Scientist: The target is an endonuclease/exonuclease/phosphatase from Thermoanaerobacteraceae, possibly one domain of it. Its site is mostly loops, with some strand residues, and the binder is a nanobody.

Target sequence: MILTIMTYNIHGGKDIDDNLTIYGISNFIKQSKADVIGLQEVDTYLGRSYFLNEIKYLAKRLKMYYAFGPNIKIGLGSFGNGILSRYPIVKKNNYHLTSTGERRGVLSVLIELDSYRKIWFLTTHLGLNSKERVIQSQEILKIIKRLDYPVILTGDFNETPENEAYSIINHVLVDGAFSANSDYYSYLDGDEPVRIDYIMHSKDISVESIKAVDCNLSDHFPVIASVRCNFD

Starting nanobody: QVQLQESGGGLVQAGGSLRLSCAASGYLSRFALIAWYRQAPGKEREFVAAIYRLGKTKYADSVKGRFTISRDNAKNTVYLQMNSLKPEDTAVYYCAAQRRDSLSGYDYWGQGTQVTVSS

Predicted structure:
């Protein structure tokens, strides 16, 4: 069974002049034919995004199931991770990770592909401090260790493959870039292209293709993969 | 709306040290970079140092090896450690931040803090 997977840090999307970014993001996701999407920097009722409930807006336009993992409350609004799925979400957990500044989390959903086949899909946004990311990666692995179906972990790790938190996760999960024998950049740090957004998977999943797309809708590029889930 | 507030300026003798602070009213993760600029009387504002979102730093040649930019994301504060100060470092020092989706320039500026280096 082949699924199109996306991870996308959408940057809460909204400066005052760019209300069209969330609309453009919905059109891009629709055209990509993605089946399951992990989103980071999702706003609900925050002023910078004109008080929009972004995950609900996207889900409605795309006719998808959704989950939202709030990590930070700001007044009546919040900021966190989201998941969109063409398939029903049958379990949902948002785990807050050990953080020293902006609170981070991992959003975990069990997706029912059909009567017999399920996958765990997770999305995260790791911290900006390397010590913090190491702890967060260890906490994510403890959660993944308990999961009883094929696992896909997506998100913005805020670090490149040369760093320690990546290595901790990659000891257990396979990097889709290596699985597909393909590489990409997902963010410009100043003028330096870097890979900090990942689709990682358990060994019972294979990745047929992976790429980042420069669609000019966020300061991150969405990363899209075609994955094959092997069920008995 | 983001506010930036500098502190830590003052009078110091040549060869001395100062640490400037730039406190932001929101999370530093909102910015692509935070930088220090300085302006001496009658001169144009000039770049001093920057720290990018993922931690990379850049320095003007005139301060390289003497100044260190750093940050504390938990306190939403950026620092400029200034060592081996020279009279030529006398200026008003400004903290500036560029939003992650900004095409160019800096979206927020602090009011500045005076640094005076006497010989």
């Amino acid at each position: 069974m082949i699924l199109t997977i996306m991870t996308y840090n959408i940057h809460g999307g909204k400066d005052i002049d760019d209300n069209l970014t969330i609309y453009g993001i919905s059109n891009f996701i629709k055209q990509s034919k993605a089946d399951v999407i992990g989103l980071q920097e999702v706003d609900t009722y925050l002023g910078r995004s004109y008080f929009l409930n972004e995950i609900k807006y996207l889900a409605k336009r795309l006719k998808m199931y959704y989950a939202f993992g709030p990590n930070i409350k700001i007044g009546l609004g919040s900021f966190g991770n989201g998941i969109l799925s063409r398939y029903p979400i049958v379990k949902k957990n948002n785990y807050h990770l050990t953080s020293t500044g902006e609170r981070r989390g991992v959003l975990s959903v069990l997706i029912e592909l059909d009567s017999y086949r399920k996958i765990w899909f997770l999305t995260t946004h790791l911290g900006l401090n390397s010590k913090e990311r190491v702890i967060q990666s260890q906490e994510i692995l403890k959660i993944i260790k308990r999961l009883d179906y094929p696992v896909i972990l997506t998100g913005d790790f805020n670090e490149t493959p040369e760093n320690e938190a990546y290595s901790i996760i990659n000891h257990v999960l396979v990097d889709g870039a290596f699985s597909a024998n393909s590489d990409y950049y997902s963010y410009l740090d100043g003028d330096e292209p870097v890979r900090i957004d990942y689709i990682m998977h358990s060994k019972d999943i294979s990745v047929e293709s992976i790429k980042a797309v420069d669609c000019n809708l966020s300061d991150h590029f969405p990363v899209i993969a075609s994955v094959r889930c092997n069920f008995d | 709306q983001v506010q930036l507030q500098e502190s830590g300026g003052g009078l110091v003798q040549a060869g001395g040290s100062l640490r400037l602070s730039c406190a932001a009213s929101g999370y530093l993760s909102r910015f692509a970079l935070i930088a220090w600029y300085r302006q001496a009387p009658g001169k144009e504002r000039e770049f001093v140092a920057a720290i990018y979102r993922l931690g990379k730093t850049k320095y003007a040649d005139s301060v390289k090896g003497r100044f260190t930019i750093s940050r504390d994301n938990a306190k939403n504060t950026v620092y400029l450690q200034m060592n081996s100060l020279k009279p030529e470092d006398t200026a008003v020092y400004y903290c500036a931040a560029q939003r992650r989706d900004s095409l160019s320039g800096y979206d927020y500026w602090g009011q500045g803090t005076q640094v005076t280096v006497s010989s």

How do they meet?

Colleague: All structures and outcomes here come from computation, not experiment. Numbering is sequential along each chain, with no antibody scheme. The binder's CDR1 lies by target Ile72 and Glu102, CDR2 by Leu128 and the stretch from Tyr187 to Glu192, and CDR3 by His11 and Asp219.

Scientist: What does Tyr52→Ser/Leu54→Lys/Arg100→His do to the binder?

Colleague: Predicted affinity decreases sharply. Originally, Tyr52 rests on target Asp189 and Gly190, Leu54 nestles among Asn158, Tyr187, Asp189 and Ile196, and Arg100 hydrogen-bonds to His11 and forms salt bridges with Glu41 and Asp219. The mutant has no reliable placement, and no single substitution can be blamed.

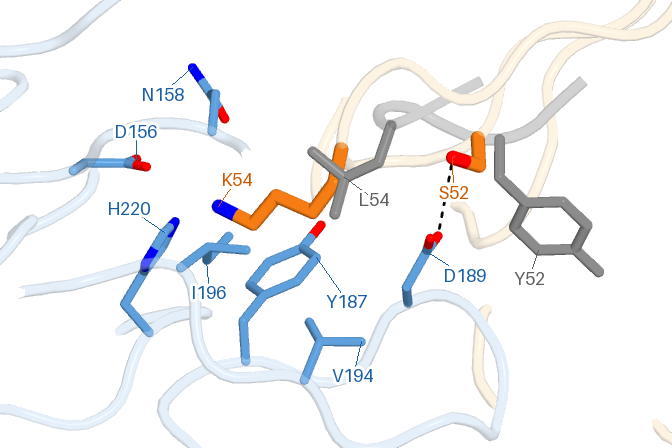
Leu54→Lys/Tyr52→Ser near target Tyr187, Asp189 and Ile196, with old side chains gray, new ones orange and target residues blue. These views use one predicted model apiece and draw its polar contacts as dashes; the description keeps to bonds found in a majority of the models.

Scientist: And Tyr52→Asn/Arg53→Gln/Leu54→Ala, all in CDR2?

Colleague: That comes out far behind the start in the prediction. Arg53 pairs with target Glu41, touches Leu128 and hydrogen-bonds to Asn158. The mutant removes that charge and shrinks both neighbours, possibly costing packing, but its own contacts are uncertain.

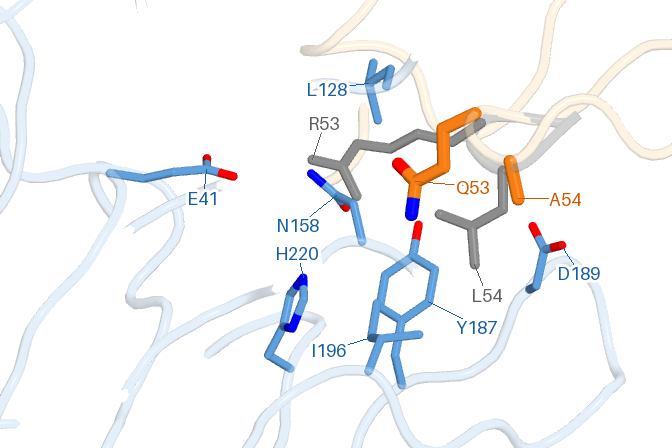
Arg53→Gln/Leu54→Ala laid onto the earlier pose, near target Glu41, Leu128 and Tyr187.

Scientist: What about Tyr27→Lys in CDR1?

Colleague: It is predicted to be strongly deleterious. Tyr27 lies against target Ile72 and Glu102, whereas the lysine mutant finds no convincing pose. A flexible, charged chain probably cannot replace the ring's broad surface, even beside a glutamate.

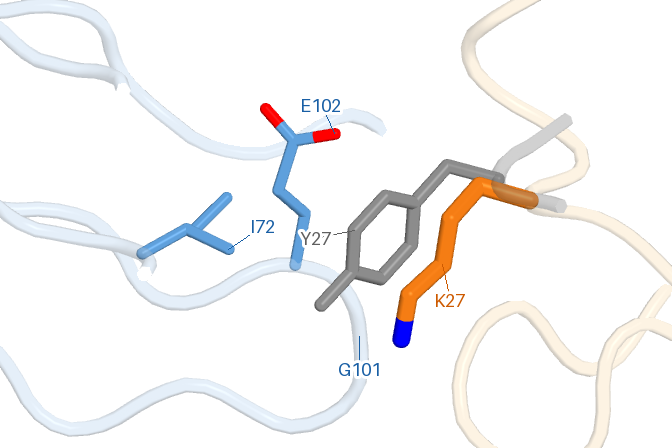
Tyr27→Lys beside target Ile72, Gly101 and Glu102.

Scientist: How does Lys56→Arg in CDR2 fare?

Colleague: The modelled interaction gets stronger. Lysine forms a salt bridge with target Glu192; arginine reaches Asp189 and Asp191 as well, and hydrogen-bonds to the Asp189 backbone. Its wide guanidinium group seems better suited to spanning this acidic loop. This becomes the best design so far.

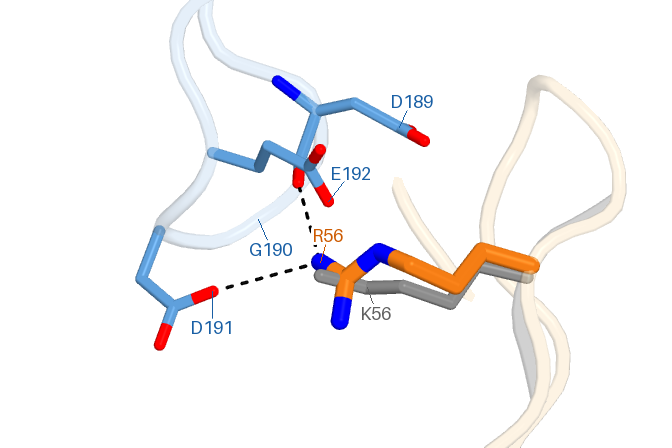
Lys56→Arg with target Asp189, Asp191 and Glu192.

Scientist: Building on that, what about Arg100→Leu/Asp101→Met in CDR3?

Colleague: The calculation strongly disfavors it. Beforehand, Asp101 touches target His11 and Ile16 while Arg100 pairs with Glu41 and Asp219. The new arrangement is unresolved. Leucine cannot form those salt bridges, a plausible cost, though methionine may contribute.

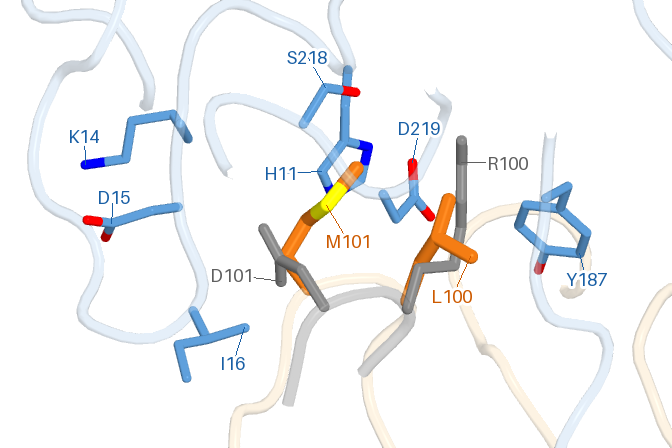
Arg100→Leu/Asp101→Met laid onto the earlier pose, near target His11, Ile16 and Asp219.

Scientist: And Arg53→Leu/Asp101→Ser?

Colleague: Predicted affinity increases greatly, and both substitutions carry forward. Leu53 keeps the contact with target Leu128 while giving up Glu41 and Asn158. Ser101 meets target Asp18 instead of His11 and Ile16, and binder Asn73 gains contact with Leu128. Leucine may suit its nonpolar neighbour, and serine may ease repulsion near an acidic loop, but their contributions cannot be separated.

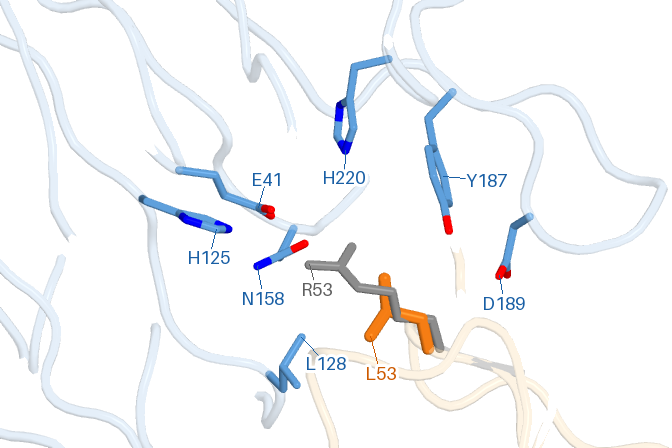
Arg53→Leu among target Glu41, Leu128, Asn158 and Tyr187.

Scientist: What happens with Ser102→Ala/Tyr106→Asp in CDR3?

Colleague: The modelled interaction gets much weaker. Ser102's backbone hydrogen bond to the backbone of target Ile16 disappears, while neither residue at 106 has a steady target contact. Binder Ala74 and Ser101 lose touch with target Thr100 and Asp18, respectively, and binder Arg30 sits near the likewise positive target Arg48. Alanine could make the same backbone bond, so the loop may have shifted.

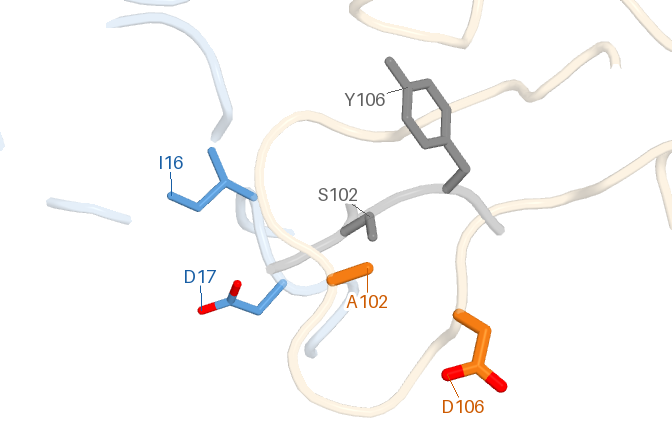
Ser102→Ala/Tyr106→Asp with target Ile16 and Asp17.

Scientist: How about Leu54→Ser/Arg56→Ser/Ser101→Arg?

Colleague: It falls far behind in the prediction. No dependable pose emerges, but serine seems too small to replace Leu54 against target Tyr187 and Ile196, and lacks Arg56's charge for Asp189 and Asp191. Arg101 might also crowd the spot where Ser101 meets target Asp18.

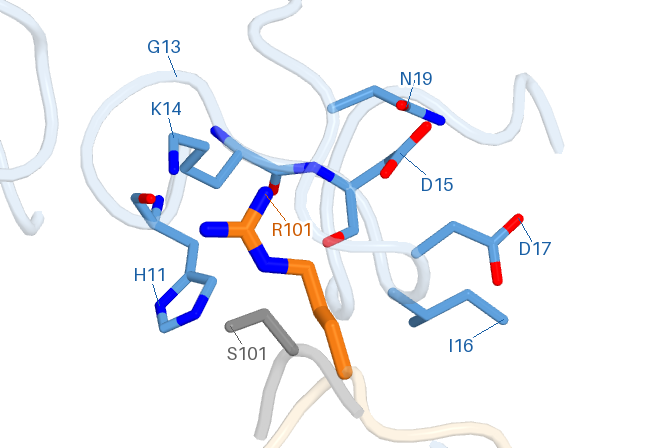
Ser101→Arg laid onto the earlier pose, near target His11, Ile16 and Asp17.

Scientist: And Arg100→Ile/Ser101→Arg/Ser102→Val?

Colleague: This is predicted to be highly deleterious. The original stretch engages target His11, Glu41, Asp219, Asp18 and Ile16; the mutant cannot be placed with confidence. Losing Arg100's salt bridges may matter, and an arginine next door does not rescue this combination.

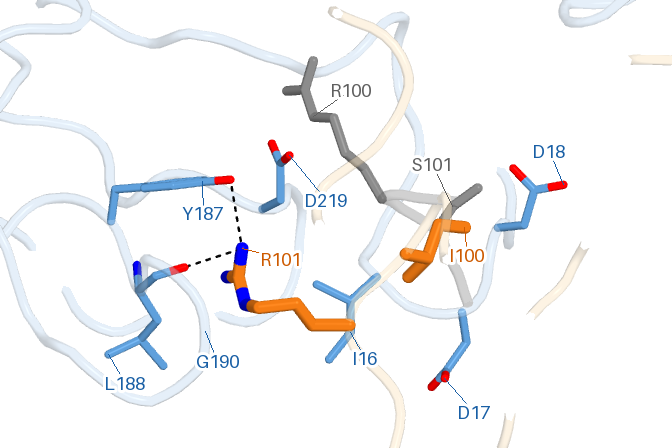
Arg100→Ile/Ser101→Arg near target Asp18, Tyr187 and Asp219.

Scientist: What does Tyr106→Asp do alone?

Colleague: Predicted affinity decreases steeply. Neither side chain touches the target consistently, so the contacts do not explain it. This substitution could therefore account for the earlier loss alongside Ser102→Ala.

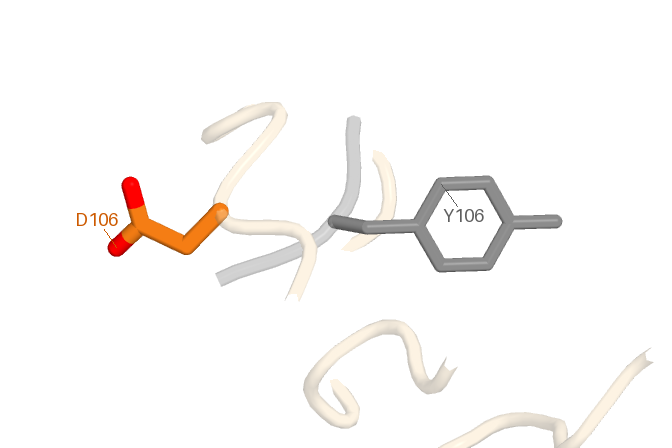
Tyr106→Asp, with no target residue close enough to draw.

Scientist: What about Leu53→Ile/Leu54→Phe/Leu103→Asn?

Colleague: It is heavily disfavored by the calculation. In the best design so far, Leu53 leans on target Leu128, Leu54 fits by Tyr187 and Ile196, and Leu103 touches Asp17. The mutant's placement is uncertain. Both CDR2 positions stay hydrophobic, so shape may matter there, though Asn103 could also be responsible.

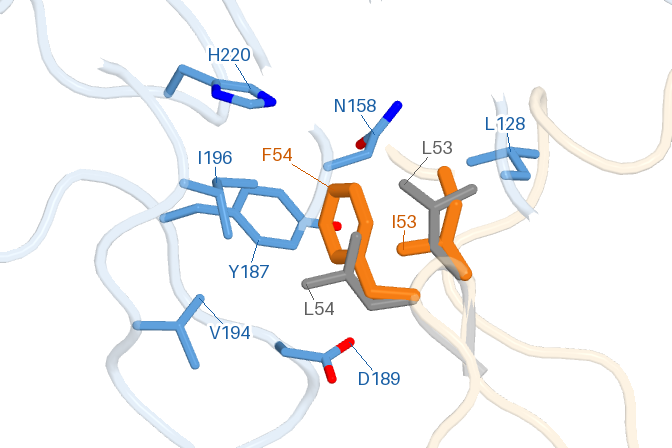
Leu53→Ile/Leu54→Phe laid onto the earlier pose, near target Leu128, Tyr187 and Ile196.

Scientist: And Gln98→Arg/Tyr106→Asp in CDR3?

Colleague: That comes out behind in the prediction. Neither position holds a target contact before or after. Elsewhere, binder Ser101 gains a backbone hydrogen bond with target Asp18, and binder Asn73 leaves Leu128. These indirect changes offer no clear explanation.

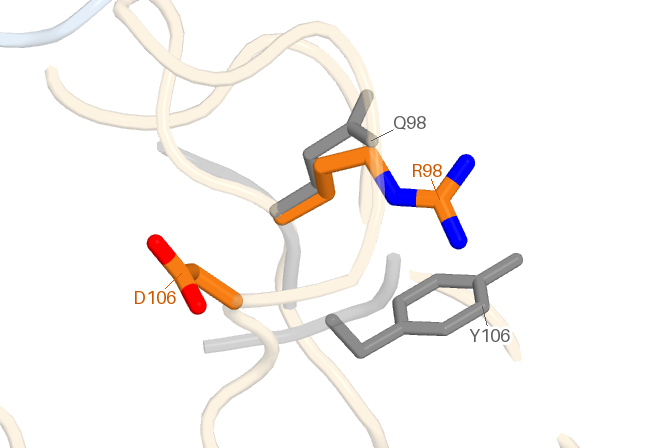
Gln98→Arg/Tyr106→Asp, with the old binder laid onto the new pose and no target residue close enough to draw.

Scientist: How does Arg56→Phe fare?

Colleague: The modelled interaction becomes far weaker. Arginine's salt bridges to target Asp189 and Asp191 and its backbone hydrogen bond are impossible for phenylalanine, and no trustworthy pose remains. This loop apparently needs charge and hydrogen bonding more than bulk.

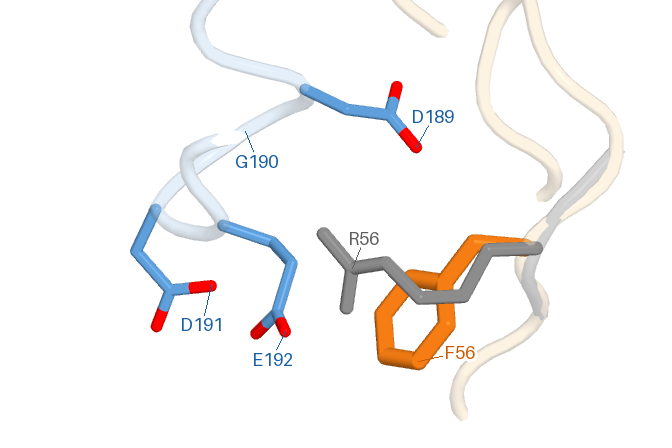
Arg56→Phe laid onto the earlier pose, beside target Asp189, Asp191 and Glu192.

Scientist: What about Tyr27→Phe/Ser29→Asn/Arg100→Asn?

Colleague: The calculation disfavors it by a wide margin. Before the change, Tyr27 contacts target Ile72 and Glu102, and Ser29 hydrogen-bonds to Glu102; afterwards the pose is undetermined. Asn100 lacks arginine's reach and charge for target Glu41 and Asp219, a likely cost, but the CDR1 substitutions are not tested separately.

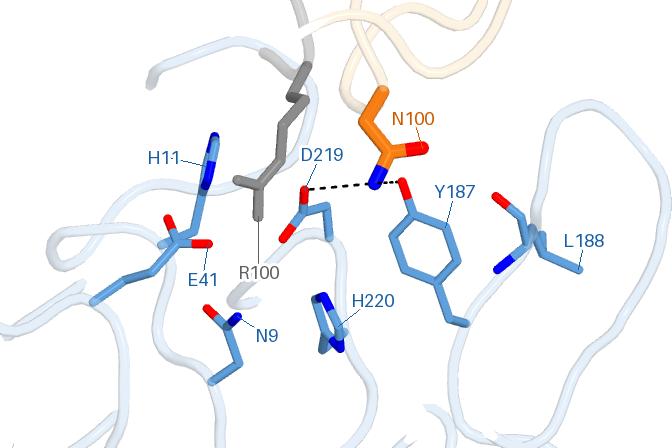
Arg100→Asn near target His11, Glu41 and Asp219.

Scientist: And Arg30→Glu/Leu103→Pro/Tyr106→Asp?

Colleague: Together they are predicted to be beneficial, and all are kept. In CDR1, Arg30 has no steady partner, whereas Glu30 forms a salt bridge with target Arg48. Pro103 touches target Asp18 where leucine touched Asp17, and position 106 still lacks a lasting contact. Binder Asn73 loses target Leu128, and binder Arg99 loses its salt bridge to Asp18. Since Tyr106→Asp alone is disfavored, the charge reversal, a stiffer CDR3 or both may compensate for it.

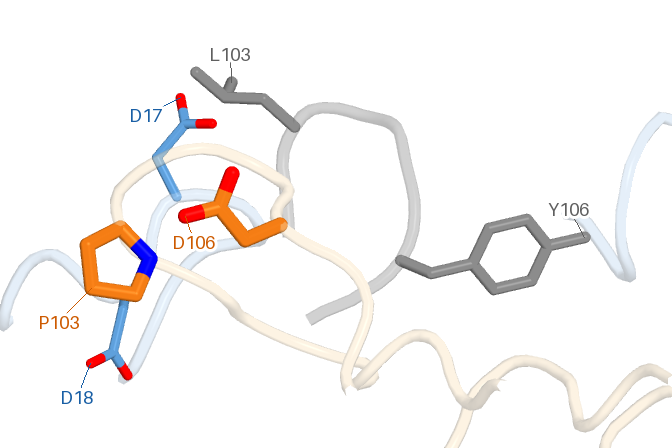
Leu103→Pro/Tyr106→Asp with target Asp17 and Asp18, the old binder laid onto the new pose.

Scientist: Which design is best overall?

Colleague: That one, far ahead of the start in the prediction. It carries Arg30→Glu/Arg53→Leu/Lys56→Arg/Asp101→Ser/Leu103→Pro/Tyr106→Asp, and its interface is confidently modelled.

Final nanobody: QVQLQESGGGLVQAGGSLRLSCAASGYLSEFALIAWYRQAPGKEREFVAAIYLLGRTKYADSVKGRFTISRDNAKNTVYLQMNSLKPEDTAVYYCAAQRRSSPSGDDYWGQGTQVTVSS

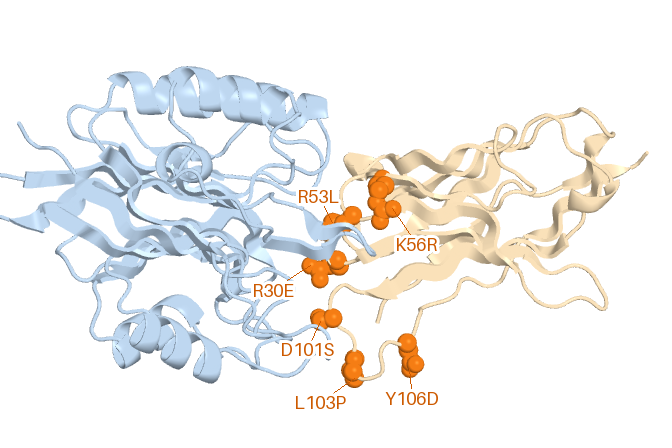
The whole final complex, with the target pale blue, the binder pale orange and side chains that differ from the start as orange spheres.

Scientist: So what does this target want from a binder?

Colleague: The predictions favor arginine at binder position 56, facing target Asp189 and Asp191, and tyrosine over lysine at 27, against Ile72 and Glu102. Single substitutions support both.

Evidence from combined substitutions is less direct. It favors Arg100 for target Glu41 and Asp219, leucines at 53 and 54 against Leu128, Tyr187 and Ile196, and Tyr52's ring over Asp189 and Gly190. It also supports acidic Glu30 opposite target Arg48, with small, polar Ser101 and Ser102 and compact Pro103 along the target loop from Ile16 to Asp18.

The predictions discourage removing the positive charge at 56 or 100, replacing Leu54, or introducing Asp106 alone. Nor is every salt bridge worth keeping: the design that gives up Arg53's is strongly favored.